Scientist: The target is a DUF4367 domain-containing protein from Paenibacillus: MAACIAVLLLGGCSSNPQPPDAAVPTETAGPASGTGETGRSALDTPVCEEPVNKLHYSRNQLQEIREAAQKAGLVNVYIPEIGGGPDDYFEEAKVDGKRLTLHFIRMAITESMEELEPAGGNRTVKKVQLSPQLEGKWISEEDSTVEYLYGEIDNTHFEIFSARMFDRKDFEQTAQSLILLQQK

The starting design is a 91-residue minibinder: SEKETIRTLIEMAINLIEQIEENGAPPDRDDLAAFLDLLEYFIMHGSGRNMKIHSNFQRLYKLYEAESDDAVAIYEHLMKLRELLQELDAQ

In silico complex, binder last:
């Protein structure tokens, strides 16, 4: 569990200083460059790091996911640590054939040993490097403004999407946060 | 069942379309909201991906959020959604 620790010299804590709002006494009175603190940074930045959209899973929820993954025939199942938006949380796992779908309030993640990318020739693919070891693809169809994020980790294919509008960065962060759920 | 959900969505779309045709104005806001809520559920939980249904949902949802008086735009998206849902139901 990450804990937010009181800031040493400056203001509150987030993953990085945000642009200051009026009257906020933050490090960026003269907003700092993106990589460092300004002013009296002889002591280092605060150590408090809680991701904005951090997900929490109960033991029962993790077991639900393990059982569903087993029914879907997954060798490796992944769960995100970062949700698709504020106040996101895990709702349920569903299995349809060889597909596991993890339902969250703001998004769904489908996992399978089988390919998930849509077939067909009238689609747009935009590649994105999610991490040094993980390349993702934003895929949309002709005449559509919607797009879904696809990727693969150790033969587990995944798809991330939401019915409502979203910021690509949020789902990229979700995909970057995918971790292997340990099986027994 | 998913088939029952699709058929309910078709019935709701038809009702909204008829409201517009009869009144020449946007449909009842609560009726539109109920349709959008069920359609959102279907998009999130359905067994397949249909990007055309999804795209029309997002466009219609944007009109709803804006409280738009553009009955023509709302009508066109509802007509397309009904058509797409009927095609899906026939499969």

Where do they meet?

Colleague: The binder's second and third helices and their connecting loop lie against target strands bearing His103, Tyr148 and Phe161, and loops around Val146 and Ala163. All structures and outcomes here are computed, not measured.

Scientist: Take tyrosine 41 to leucine, arginine 49 to phenylalanine and glutamine 58 to leucine. On the target, they respectively graze Lys94, pair with Glu159 and hydrogen-bond to the Ala163 backbone. Is predicted binding worse or better?

Colleague: Much worse, with no reliable pose. Losing two polar links may matter, but the substitutions can't be judged separately.

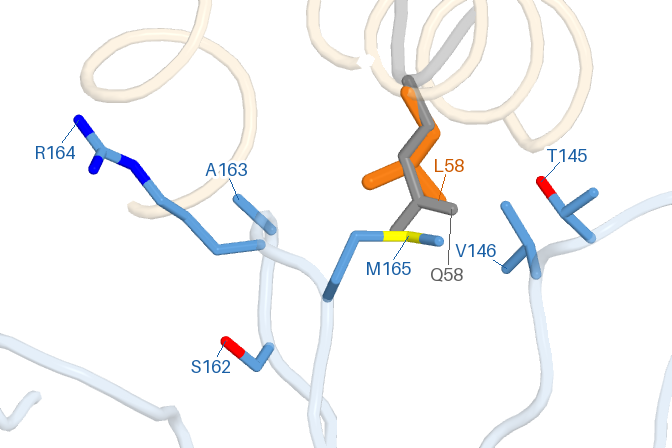
Glutamine 58 to leucine near target Val146, Ala163 and Met165, with the old side chain gray, the new orange and the target blue. Each close-up shows one of several predicted models, with close polar atoms joined by dashes; the text goes by what most predictions agree on, which may be fewer bonds.

Scientist: Binder Glu40 and Tyr61 hold target Arg164, while binder Met44 lies against target Met107 and Phe161. State whether glutamate 40 to lysine, methionine 44 to leucine and tyrosine 61 to glutamate look favourable together.

Colleague: Strongly unfavourable, and the predicted placement is uncertain. Lysine may repel that arginine, though it is only one suspect.

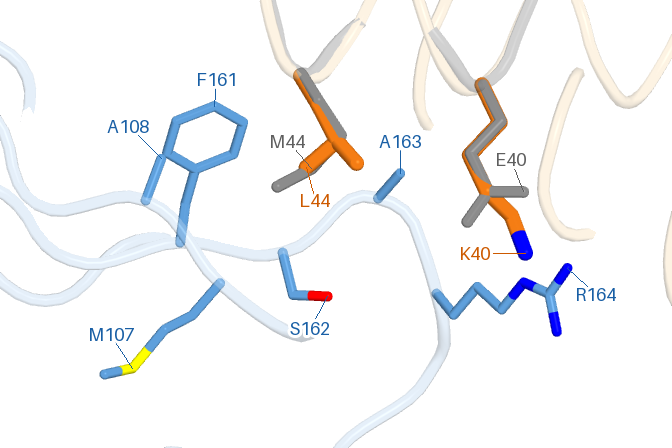
Methionine 44 to leucine and glutamate 40 to lysine, overlaid on the earlier pose near target Met107, Phe161 and Arg164.

Scientist: I need a binder at least as good as the incumbent, our best so far. Does isoleucine 43 to leucine, in the second helix against target Ala163, clear that bar?

Colleague: No, it is predicted to fall short. Leucine keeps that contact, but binder Gln58 loses target Met165. Perhaps the different branching shifts how the helices sit.

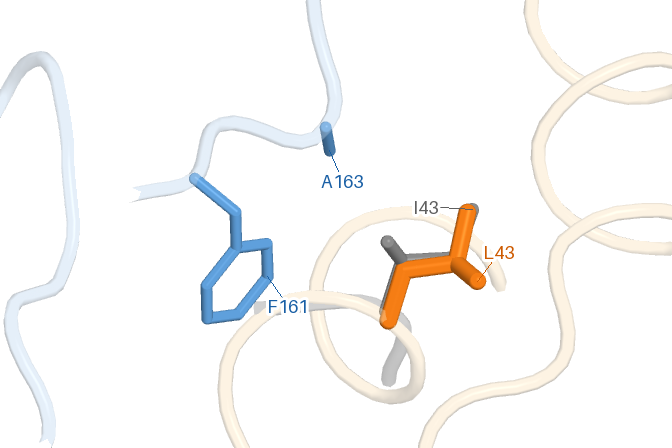
Isoleucine 43 to leucine beside target Phe161 and Ala163.

Scientist: In the loop, binder Met51 touches target Ser140, Glu141, Val146 and Tyr148. Is methionine 51 to tryptophan likely to make the binder stickier?

Colleague: Yes, likely stickier, and it becomes the incumbent. Tryptophan keeps those partners and adds target Ile139, although binder Ser55 loosens from target Ser144. The broad ring probably covers this partly hydrophobic patch more fully.

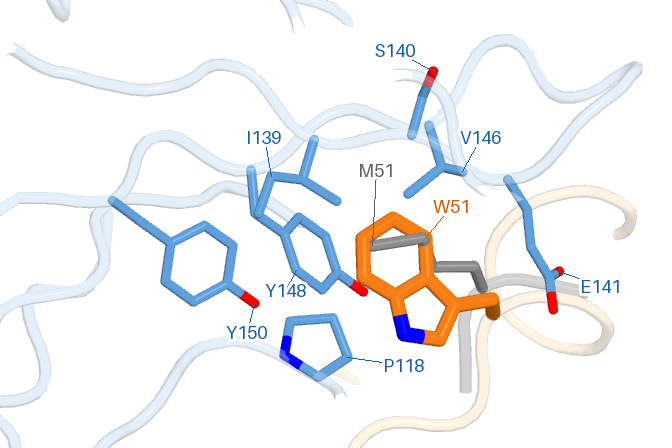
Methionine 51 to tryptophan among target Ile139, Val146 and Tyr148.

Scientist: Consider tyrosine 41 to arginine, methionine 44 to phenylalanine and tyrosine 61 to arginine. The originals sit by target Lys94, Phe161 and Arg164, respectively. Worse or better?

Colleague: Worse, by prediction. Binder Arg41 finds no lasting partner, and Phe44 trades target Phe161 and Ser162 for Phe104 and Ile105. Binder Arg61 puts positive charge beside target Arg164, so repulsion plausibly contributes.

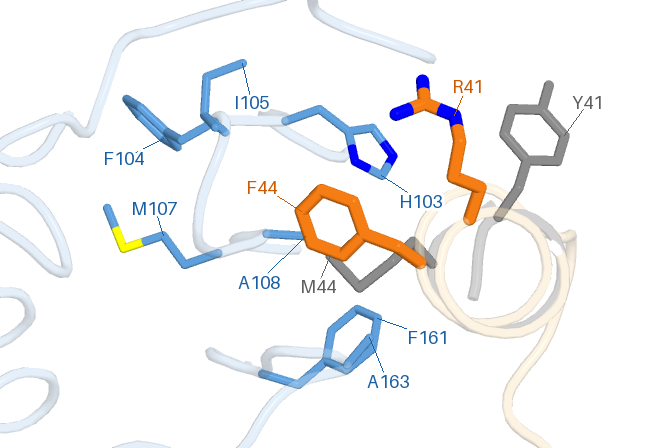
Methionine 44 to phenylalanine and tyrosine 41 to arginine near target Phe104, Met107 and Phe161.

Scientist: State whether glutamate 40 to glutamine, isoleucine 43 to leucine and histidine 45 to glycine look favourable. These second-helix residues touch target Arg164, Ala163 and His103, respectively.

Colleague: Very unfavourable, with no dependable pose predicted. Glutamine cannot form the salt bridge, glycine removes a ring and may weaken the helix, and this leucine already fares worse alone.

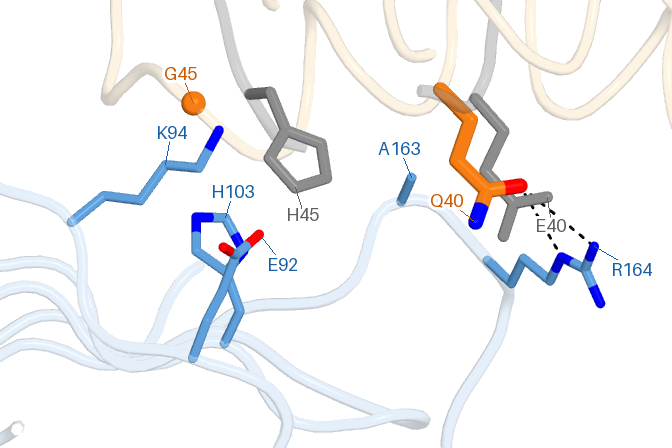
Glutamate 40 to glutamine and histidine 45 to glycine near target His103 and Arg164.

Scientist: Does a variant with isoleucine 43 to leucine, methionine 44 to glutamine and phenylalanine 57 to histidine clear the incumbent's bar? All three originals contact target Ala163.

Colleague: No, it falls far short in the prediction. Binder Gln44 hydrogen-bonds to target Ser162 and the Ala163 backbone, but Leu43 only grazes the surface, His57 disengages, and Tyr61 releases target Arg164. The new bonds apparently don't repay the lost hydrophobic packing.

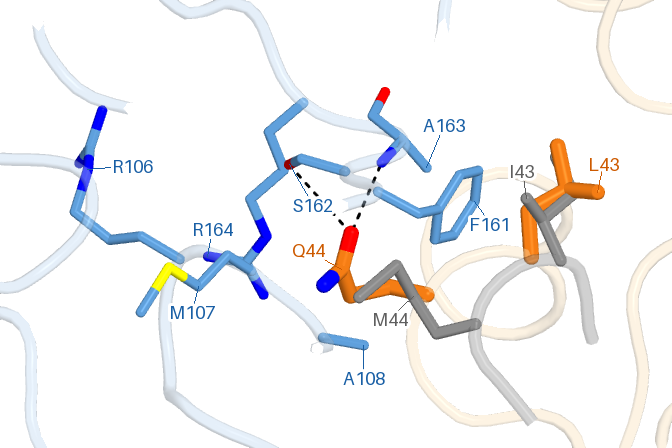
Methionine 44 to glutamine and isoleucine 43 to leucine near target Phe161, Ser162 and Ala163.

Scientist: Would histidine 45 to phenylalanine, phenylalanine 57 to tyrosine and arginine 59 to tyrosine make it stickier? Their current target partners are His103, Ala163 and the Asp143 backbone, respectively.

Colleague: No, likely less sticky. Those contacts persist, and binder Phe45 also reaches target Glu91 and Lys94, while binder Met44 loses target Ala108. The contacts offer no clear explanation.

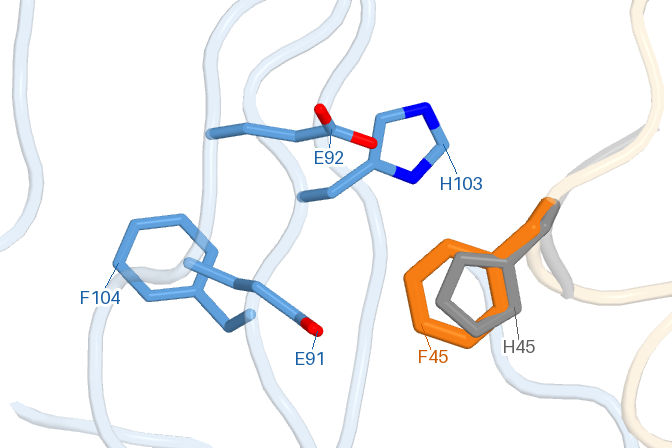
Histidine 45 to phenylalanine near target Glu91 and His103, with the old binder overlaid on the new pose.

Scientist: Binder His54, in the third helix, hydrogen-bonds to target Tyr148 and the Ser162 and Ala163 backbone. Is binding worse or better with histidine 54 to leucine, plus glutamate 40 to asparagine by target Arg164 and methionine 44 to tyrosine by target Met107?

Colleague: Predicted binding is far worse, without a trustworthy pose. Leucine's side chain can't make those hydrogen bonds and asparagine lacks the charge, but neither is tested alone.

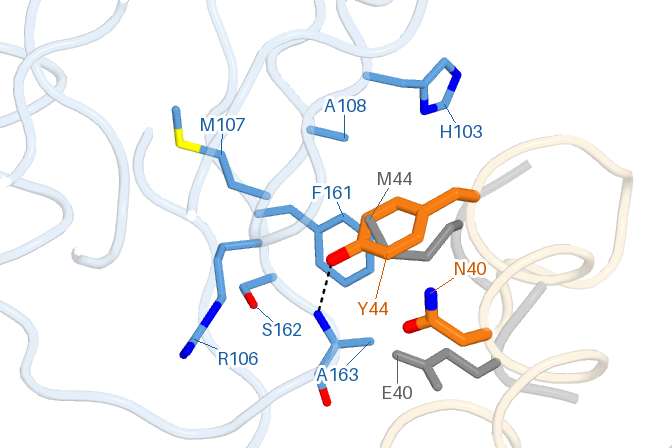
Methionine 44 to tyrosine and glutamate 40 to asparagine near target Met107, Phe161 and Ala163.

Scientist: State whether serine 47 to asparagine, glutamine 58 to tyrosine and tyrosine 61 to glutamate look favourable. The serine brushes target Asp96, the glutamine bonds to target Thr145 and Ala163, and the tyrosine to target Arg164.

Colleague: Strongly unfavourable in the model, even though binder Glu61 forms a salt bridge with that arginine. Binder Asn47 stays marginal, and Tyr58 rests on target Thr145 and Met165 without glutamine's hydrogen bonds. Losing those and the ring at 61 may outweigh the charge pairing.

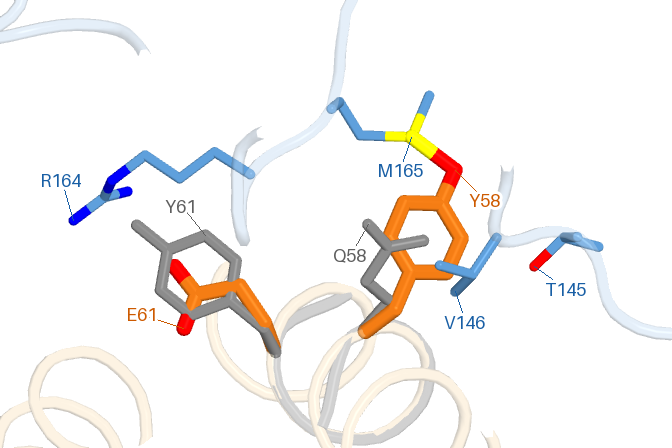
Glutamine 58 to tyrosine and tyrosine 61 to glutamate near target Thr145, Arg164 and Met165, with the old binder overlaid on the new pose.

Scientist: What about histidine 45 to leucine alone, where the ring meets target His103? Does that clear the bar?

Colleague: No, it is predicted to fall far short. Leucine hardly reaches His103, and binder Met44 loses target Phe161. A flat ring probably seats this part of the helix better.

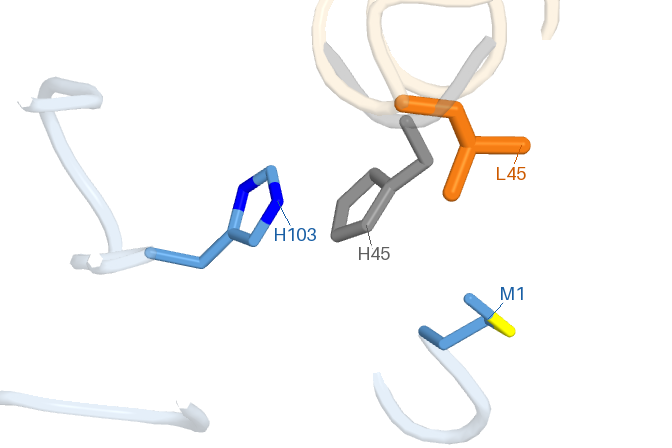
Histidine 45 to leucine near target His103, with the old binder overlaid on the new pose.

Scientist: Binder Arg49 touches target Tyr148 and Phe161 and pairs with Glu159. Binder Ser55 skims the target's Ser144 loop, and Phe57 meets target Ala163. Is it stickier with arginine 49 to proline, serine 55 to glutamate and phenylalanine 57 to tryptophan?

Colleague: Yes, likely stickier, and all three carry forward. Binder Pro49 keeps only target Tyr148, so the salt bridge is dispensable here. Binder Glu55 settles against target Ser144, and Trp57 extends to target Arg164. A stiffer loop or wider ring could explain the gain.

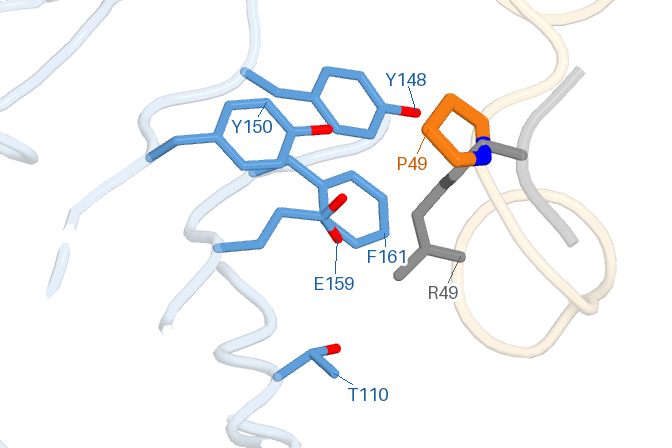
Arginine 49 to proline near target Tyr148, Glu159 and Phe161.

Scientist: Binder His45 now hydrogen-bonds to target His103. Is binding worse or better with histidine 45 to tyrosine, plus histidine 77 to tyrosine and leucine 84 to glycine, both in the fourth helix and off the interface?

Colleague: Predicted to be better, making this the incumbent. Binder Tyr45 still lies against target His103 and hydrogen-bonds to target Glu92, while binder Trp51 and Glu55 gain backbone hydrogen bonds at the Ser144 loop. A ring with a polar tip may suit position 45, although the distant substitutions could contribute without touching the target.

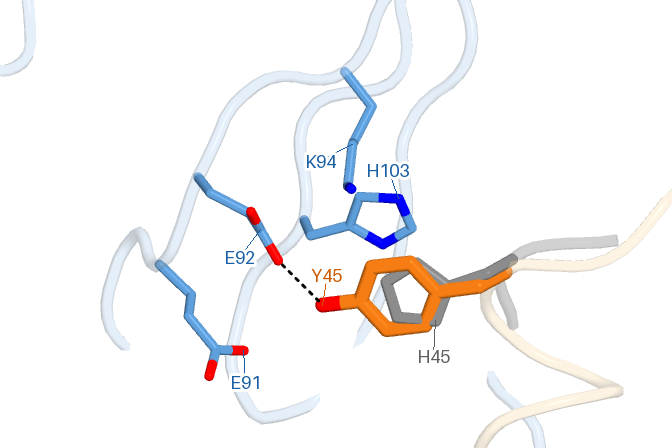
Histidine 45 to tyrosine near target Glu92 and His103.

Scientist: State whether methionine 44 to proline, lysine 52 to leucine and glutamate 55 to aspartate look favourable. The methionine spans target Met107 to Phe161, the lysine touches target Glu142, and the glutamate bonds to target Ser144 and Thr145.

Colleague: Highly unfavourable; the prediction yields no convincing pose. Proline could disrupt the second helix while removing methionine's packing, but it isn't isolated.

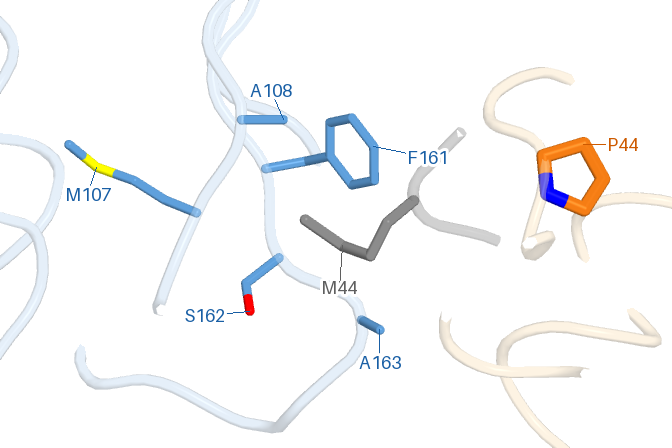
Methionine 44 to proline, overlaid on the earlier pose near target Met107, Phe161 and Ala163.

Scientist: Does glutamate 40 to lysine by itself, replacing target Arg164's salt-bridge partner, clear the bar?

Colleague: No, it is expected to fall far short. Lysine touches target Ala163 instead, and binder Ile43, Met44 and Trp51 each lose contact with part of the target. The arginine most likely needs an opposite charge here.

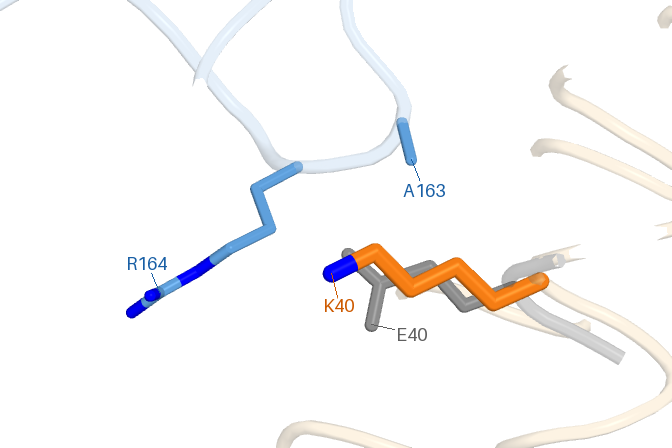
Glutamate 40 to lysine beside target Ala163 and Arg164.

Scientist: Would proline 49 to valine, tryptophan 51 to histidine and glutamate 55 to aspartate make it stickier? The proline touches target Tyr148, the tryptophan spreads from target Pro118 to Tyr148, and the glutamate holds target Ser144 and Thr145.

Colleague: No, likely far less sticky. Binder Val49 disengages, and His51 keeps only target Glu141, Val146 and Tyr148. Binder Asp55 still bonds to target Thr145, so reduced loop packing seems the likelier cause.

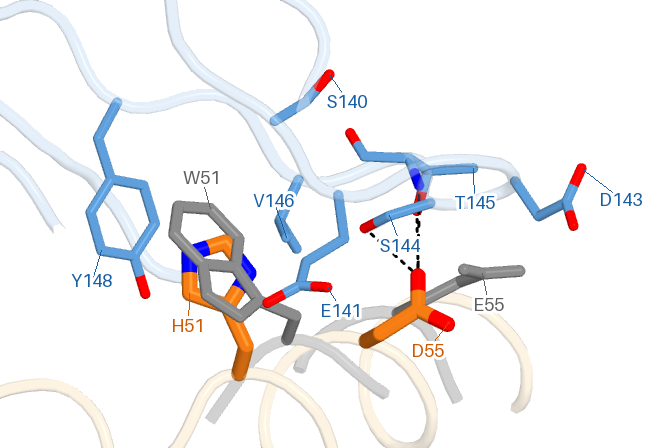
Tryptophan 51 to histidine and glutamate 55 to aspartate near target Glu141, Thr145 and Tyr148.

Scientist: Which design is best overall?

Colleague: The one carrying Tyr45, Pro49, Trp51, Glu55, Trp57, Tyr77 and Gly84. It is predicted to bind far better than the start, with a confidently modelled interface: SEKETIRTLIEMAINLIEQIEENGAPPDRDDLAAFLDLLEYFIMYGSGPNWKIHENWQRLYKLYEAESDDAVAIYEYLMKLREGLQELDAQ

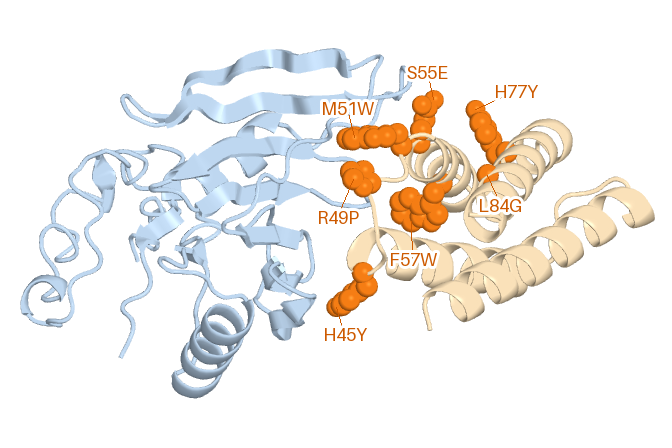
The final complex, with the target pale blue, the binder pale orange and side chains differing from the start as orange spheres.

Scientist: So what does this target want?

Colleague: Judging from single substitutions, the predictions favour an acid at binder position 40 facing target Arg164, isoleucine at 43 against target Ala163, a ring at 45 against target His103, and tryptophan at 51 over target Ile139, Val146 and Tyr148.

Grouped substitutions suggest, less firmly, keeping the binder's flexible, hydrophobic Met44, its hydrogen-bonding His54 and Gln58, and Tyr61 against target Arg164. They also favour a polar tip on the ring at 45, and Pro49, Glu55 and Trp57 as a set.

The predictions argue against positive charge near target Arg164, leucine at binder 43 or 45, and giving up established packing for a new polar bond.